Design review of a minibinder against a DUF11 domain-containing protein

The target is a DUF11 domain-containing protein from Thermomonosporaceae, and the sequence used here may be a single domain of it.

Target sequence: MRTLTVTTLAAAGLLCLAPNAGATRAGSHLTVTGQASHLRPAVGEVETVRWTVTNTGDGHLDHVRLITSVPTGWTVKDGPGCTHVAANLRCELGGLDAGRRVSVDVPMVVRKPLGPVQLRAWAAGSVGRLNVPGPETAFQVIVVARR

The binder is a helical minibinder of 72 residues.

Starting sequence: QKPLSLEDQVKHDRIIVLGNKISKAGKNASKEDIKEFLQIYDELAKSDHPQNQELADDLKDFYKKFKKLLKQ

Predicted structure:
């Protein structure tokens, strides 16, 4: 049952004609930050990205989930209960009170090609049937040759 | 009632993130982001699942607007 959520997103999109009101409210409830274990991982090494989801709003969020892309060719090692969904992992993180945060570590075996790779994630939560999306976060690491 | 697959749940979350990002950027929106939005929309619209059809119906005006942005 997602009709109310879609209606709210549609209204927020239409409210962008009134400057920033809808987009600001939608972006103010969740943030995602990421930290890679290596900024220059070598092929064959394990790159662990810690994704931290913070509830920056003033109310409780249900069903907080983190979605992160897996770079082409990299393999996810066994870890926290995340599910592969196409080229992404989806990690169900549960409820998250205002001002609190939760982290998930995503260990991956680094593969070719060498050079820059984008690591990115986004999150969403729920208030009743309303989806509360957060903005996408991305950062770069540089894959280097096996040592 | 049949629950959404995990793949469809990710599509539902992703298309909303993209819609907000494109709307915020306006004329400066990434063509890649717009193409991804339109692709997910098409998948939802042709799905037999009522919740996918409902989301596509709710996003129809955004779909039309963003399609025009891509052609400019």
């Amino acid at each position: 049952m997602r009709t109310l959520t879609v209606t709210t997103l549609a209204a927020a999109g239409l409210l962008c004609l009134a400057p920033n009101a809808g987009a600001t409210r939608a972006g103010s409830h969740l943030t995602v930050t990421g930290q890679a274990s290596h900024l220059r991982p070598a092929v064959g090494e394990v790159e662990t990205v810690r994704w931290t989801v913070t509830n920056t709003g003033d109310g409780h969020l249900d069903h907080v989930r983190l979605i992160t892309s897996v770079p082409t060719g990299w393999t996810v090692k066994d870890g926290p209960g995340c599910t592969h969904v196409a080229a992404n992992l989806r990690c169900e993180l549960g409820g998250l009170d205002a001002g609190r945060r939760v982290s998930v570590d995503v260990p991956m075996v680094v593969r070719k090609p060498l050079g820059p790779v984008q690591l990115r994630a986004w999150a969403a939560g729920s208030v009743g049937r309303l989806n509360v999306p957060g903005p996408e976060t991305a950062f770069q690491v540089i894959v280097v040759a096996r040592r | 009632q049949k629950p959404l697959s995990l793949e469809d749940q990710v599509k539902h979350d992703r298309i909303i993130v993209l819609g907000n990002k494109i709307s915020k950027a306006g004329k400066n929106a990434s063509k890649e982001d717009i193409k991804e939005f339109l692709q997910i929309y098409d998948e939802l619209a042709k799905s037999d699942h009522p919740q996918n059809q409902e989301l596509a119906d709710d996003l129809k005006d955004f779909y039309k607007k963003f399609k025009k942005l891509l052609k400019q």

The site lies mostly on the target's strands, which contribute R65, I67, T83, V85, N88, R90, R120, W122, A124, N131 and P133. Its loops add L14, A86, G134 and E136.

All structures and binding outcomes here are computational estimates, and none has been measured. Each candidate is made from the parent, meaning the best design so far. The first parent is the starting design, which cannot be placed on the target with confidence.

1. The predicted outcome of L4Q, in a loop near the binder's N-terminus, is no real change in binding. A hydrophobic side chain becomes a polar amide, but neither version has a reliable pose from which to read contacts. The parent keeps L4.

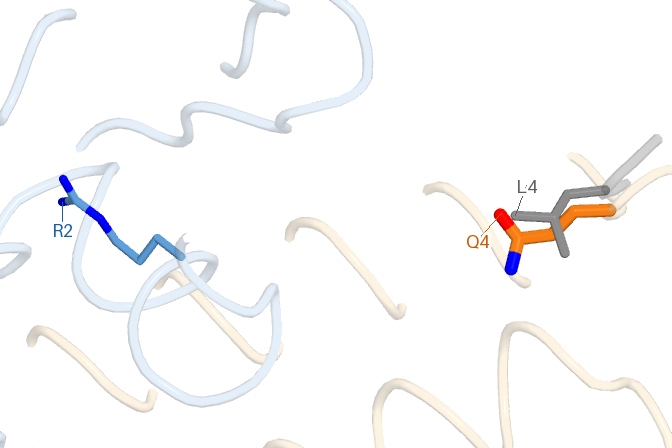
Binder mutation L4Q is shown with target R2, with the old side chain in gray, the new one in orange and the target in blue. The close-ups each come from a single predicted structure, whose polar contacts are dashed; some don't hold up in repeat predictions, and the text doesn't count them.

2. Modelled binding strength for the D13Y variant seems lower than for the parent. The mutation replaces a short acid on binder helix 1 with a large aromatic ring. Placement is uncertain before and after, so no particular contact can be blamed, and the mutation is dropped.

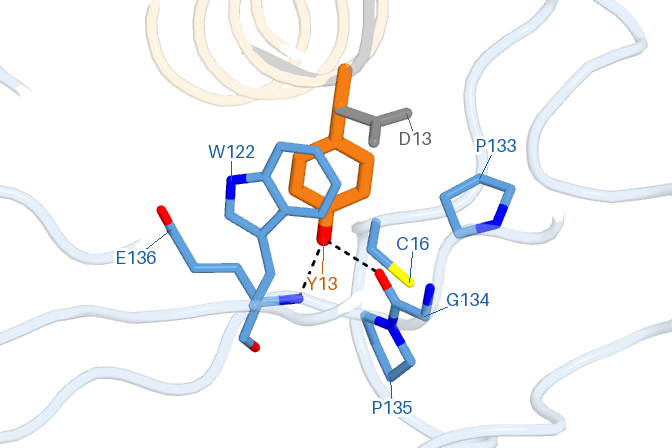
D13Y is shown with target W122, P133 and E136, with the old binder laid onto the new pose.

3. With N20V+K21N, the binder is expected to bind less tightly. These neighbors on helix 1 trade an amide for a branched hydrophobic group and a positive charge for an amide. Both new residues are modest helix formers, a possible cost, but there is no dependable pose to explain the loss. Neither is kept.

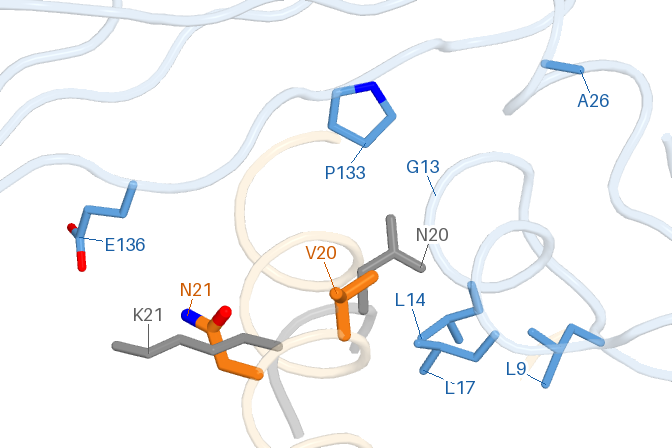
N20V+K21N is shown with target residues including L14, P133 and E136.

4. The computed outcome of E7D+I16K is a loss of binding. On helix 1, one mutation shortens an acid and the other puts a positive charge in place of a hydrophobic side chain. The binding position remains unresolved and the two effects cannot be separated. The parent stands.

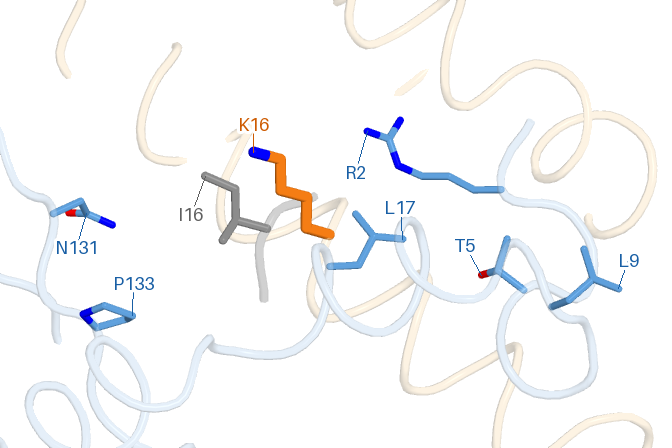
I16K is shown with target residues including L9, N131 and P133.

5. For R14N+D58F, predicted binding is weaker than for the parent. Binder helix 1 loses a positive charge, while helix 3 exchanges an acid for an aromatic ring. No trustworthy contacts are available to account for the result, and the pair is set aside.

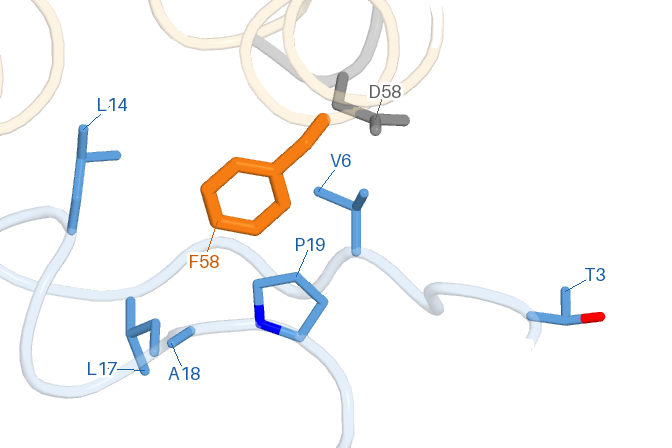
D58F is shown with target residues including V6, L14 and L17.

6. With L6S+D58V, the binder is expected to hold the target less tightly. A helix 1 leucine becomes small and polar, and the same helix 3 acid becomes valine. Both candidates that make position 58 hydrophobic fare worse, but each carries a second mutation and lacks a reliable pose, so the cause is open. The parent is retained.

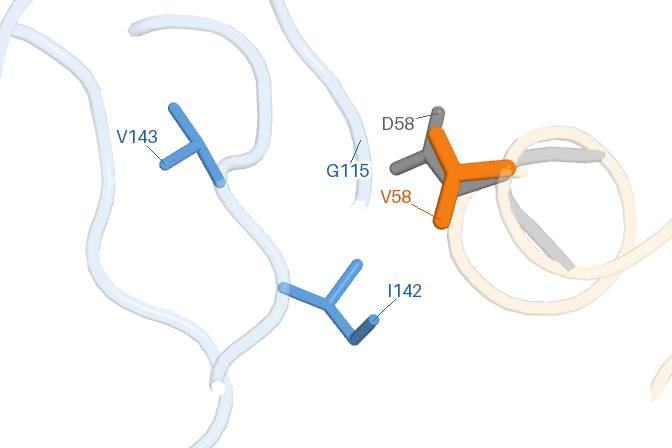
D58V is shown with target G115, I142 and V143, with the old binder laid onto the new pose.

7. The predicted outcome of L4F is a loss of binding. The binder loop that tolerates glutamine does less well with a bulky ring. With placement still uncertain, contacts offer no reason, and L4 stays.

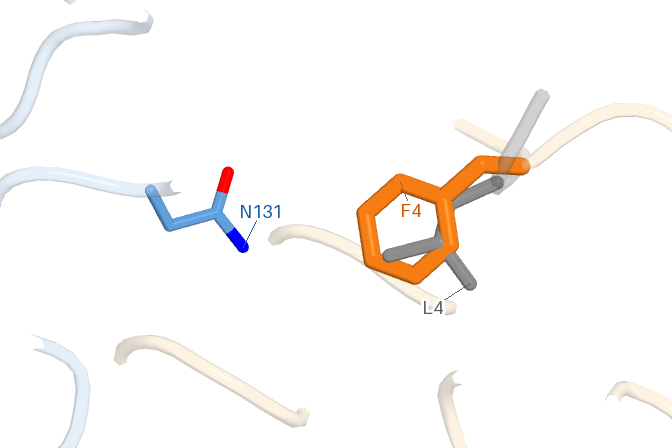
L4F is shown with target N131, with the old binder laid onto the new pose.

8. Computed binding strength for V10A+G19Y seems lower than for the parent. Helix 1 loses some hydrophobic bulk at position 10 and gains a large ring in place of glycine. The model again gives no firm placement to interpret, and the starting design remains the parent.

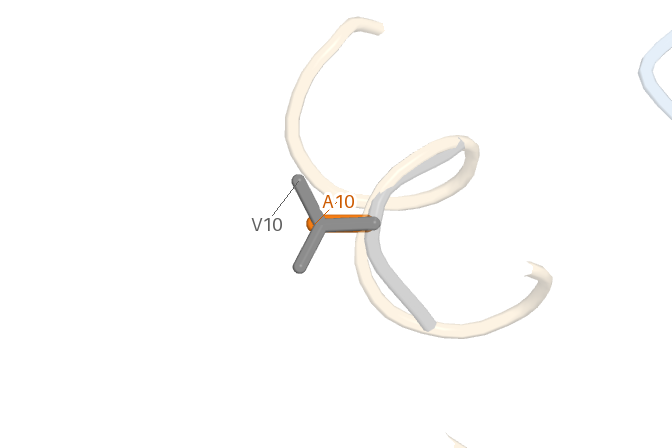
V10A is shown with the old binder laid onto the new pose and no target residue close enough to draw.

9. With Q9E, the binder is expected to bind more tightly. The glutamine version has no reliable pose, whereas the glutamate version settles with helix 1 against the target's strands. Binder E9 rests against target R65 and forms salt bridges with both R65 and R90. Glutamine and glutamate are nearly the same size, so the gain probably comes from offering a negative charge to the two arginines. This candidate becomes the parent.

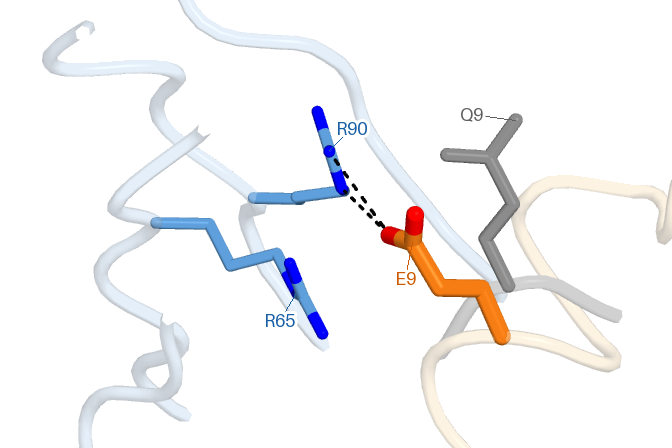
Q9E is shown with target R65 and R90.

10. The modelled outcome of E9D is a loss of binding. The parent's E9 bridges target R65 and R90, but with aspartate the binder can no longer be placed confidently. Aspartate keeps the charge and is one methylene shorter, which suggests that reach matters as well. E9 is kept.

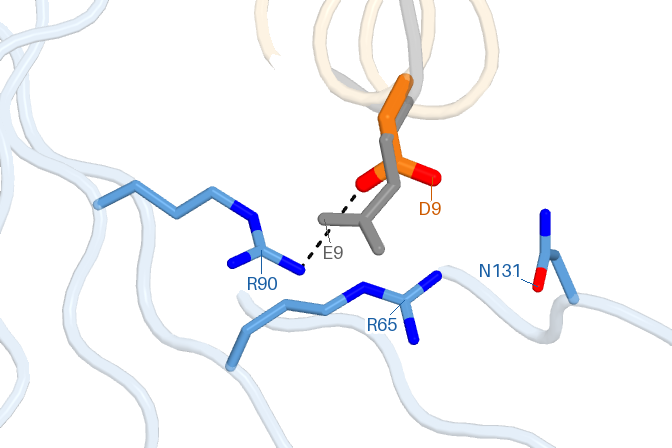
E9D is shown with target R65, R90 and N131.

11. Predicted binding strength for D13V+I16V is far higher than for the parent. On helix 1, D13 forms a salt bridge with target R65 and lies against A124. V13 gives up that bridge, keeps A124 and adds target I67, a hydrophobic pairing that plausibly suits valine better than a carboxylate. Binder position 16 touches target P133 as either isoleucine or valine. The pose also shifts, so that binder K21 replaces R14 as the positive charge close to target R120. This comparison alone cannot divide the gain between the mutations, and both are carried forward.

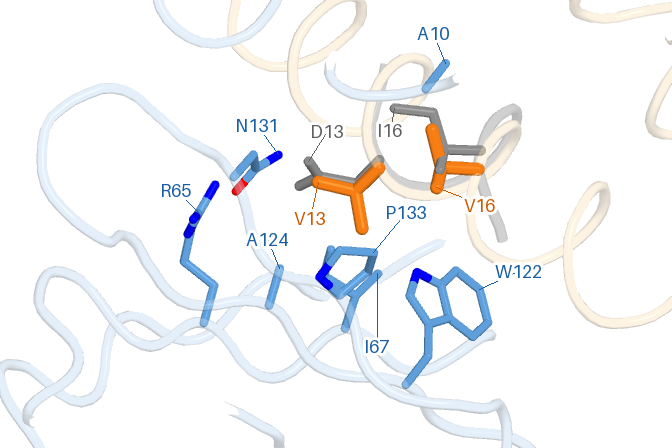
D13V+I16V is shown with target residues including R65, I67, A124 and P133.

12. With E9M+H12Q, the binder is expected to bind far less tightly. In the parent, E9 pairs with target R65 and R90, while H12, also on helix 1, only grazes target T5. The variant has no dependable pose. Methionine has length but no charge, so the missing salt bridges are a plausible cause, although H12Q may contribute. Both mutations are dropped.

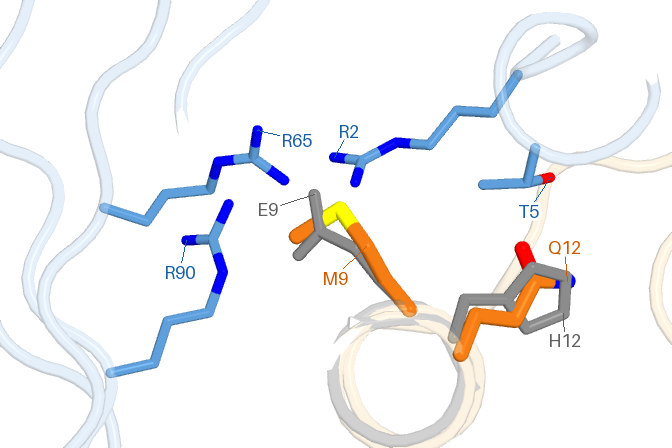
E9M+H12Q is shown with target R2, T5, R65 and R90, with the variant laid onto the parent's pose.

13. The predicted outcome of K24G+E54K is a gain in binding. Position 24 on helix 1 makes no lasting contact with the target as lysine or glycine. On helix 3, E54 lies against target V6, whereas K54 has no consistent partner. The pose shifts, but these contacts do not explain the improvement, and neither mutation can be credited alone. The pair passes into the new parent.

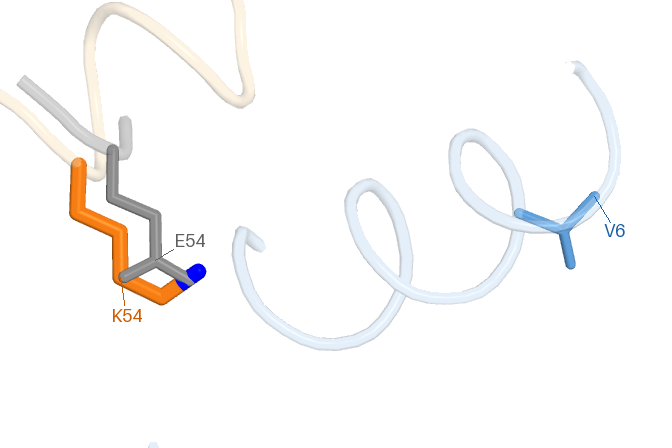
E54K is shown with target V6.

14. Modelled binding strength for V16I+L55F seems level with the parent. Binder position 16 stays against target P133, and position 55 on helix 3 has no persistent target contact in either form. As the pose moves, binder L6 gains a contact with target T83 and binder K21 loses its salt bridge to target E136. These changes may offset each other. The parent is unchanged.

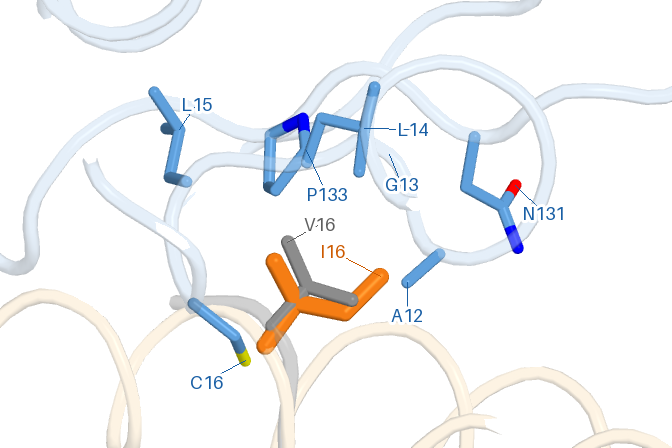
V16I is shown with target residues including L14, N131 and P133.

15. With E9W, the binder is expected to bind far less tightly. The glutamate that pairs with target R65 and R90 gives way to a bulky neutral ring, and confidence in the pose is lost. Tryptophan can stack against arginine, but here that appears to be no substitute for a carboxylate that reaches both partners. The parent keeps E9.

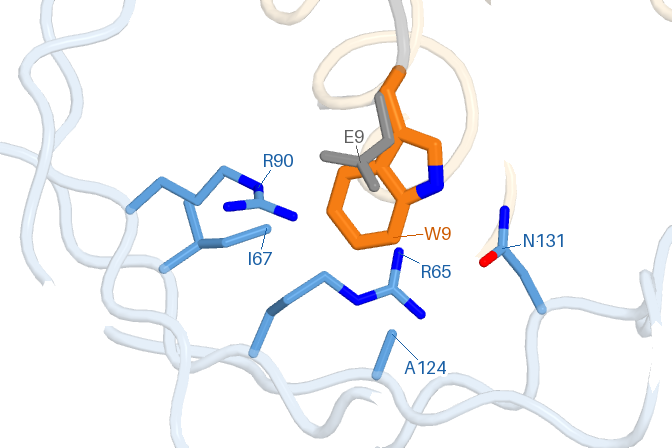
E9W is shown with target R65, I67 and R90, with the variant laid onto the parent's pose.

16. The computed outcome of V16I alone is no real change in binding. Either side chain sits against target P133, and the pose shifts with the extra methyl group at no apparent cost. This hints that D13V matters more than I16V in candidate 11, although the parent has since changed and D13V is not tested alone. V16 stays.

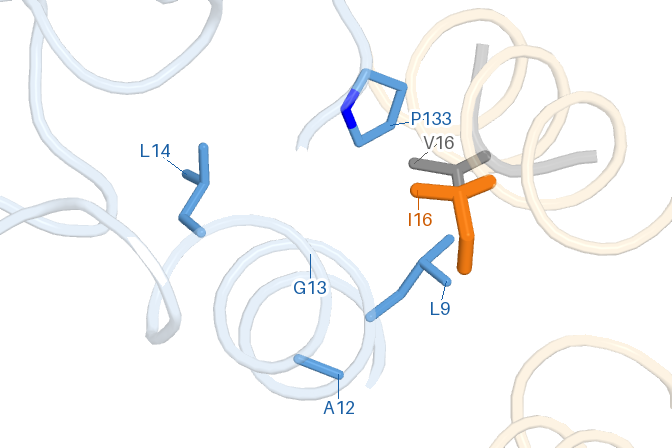
V16I is shown with target residues including L9, L14 and P133.

17. Predicted binding strength for E9Y+V13W is far lower than for the parent. The parent's E9 bridges target R65 and R90, and its V13 fits against target I67 and A124. With aromatic rings at both positions, the binder has no reliable placement. Lost charge and crowding are both plausible causes, but replacing E9 alone can produce a large loss, so the cost of V13W is unknown. Neither mutation is adopted.

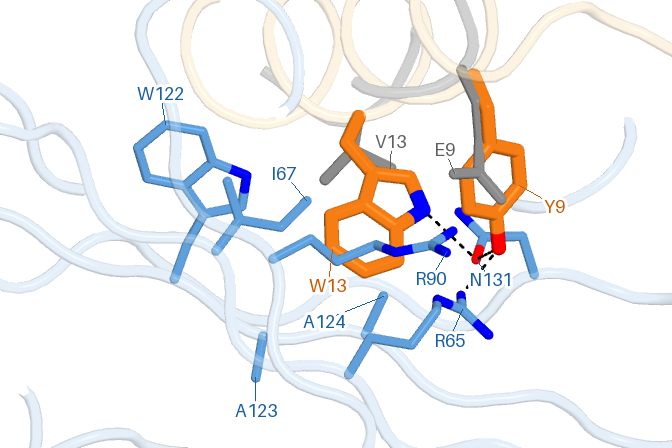
E9Y+V13W is shown with target residues including R65, I67, R90, W122 and A124.

The best design overall is candidate 13, which carries Q9E+D13V+I16V+K24G+E54K. It is predicted to bind far better than the starting design, and its interface is modelled with confidence.

Final sequence: QKPLSLEDEVKHVRIVVLGNKISGAGKNASKEDIKEFLQIYDELAKSDHPQNQKLADDLKDFYKKFKKLLKQ

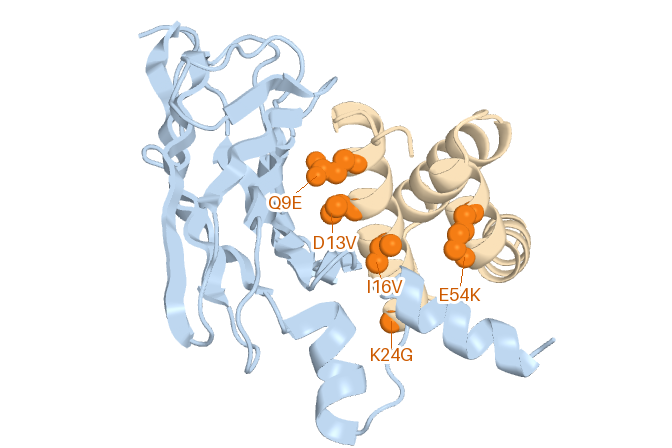
The final complex is shown with the target in pale blue, the binder in pale orange and the side chains that differ from the start as orange spheres.

The predictions favor a binder that lays one face of helix 1 across the target's strands. The clearest preference is for glutamate at binder position 9, which appears to supply both the charge and the reach to pair with target R65 and R90. Beside it, the favored design uses compact hydrophobic side chains: V10 meets target I67 and V85, V13 meets I67 and A124, and V17 meets W122 and E136. At binder position 16, valine and isoleucine serve about equally against target P133.

The other contacts are present in the model but not tested individually. Binder L6 lies against target R90, E7 against target V85, and N20 against target L14. Binder R14 rests on target W122, and both R14 and K21 form salt bridges with target E136. Positive side chains therefore seem to suit that end of the site, although K21 also sits near the like charge of target R120.

Above all, the predictions argue against shortening or neutralizing E9. They also give no support to large aromatic residues at position 13, though that evidence comes from one candidate with an uncertain pose and another that also loses E9. K24G+E54K is favored as a pair for reasons the contacts do not reveal. The pattern to preserve is a full-length glutamate facing the target's two arginines, with small branched side chains covering the hydrophobic patch next to them.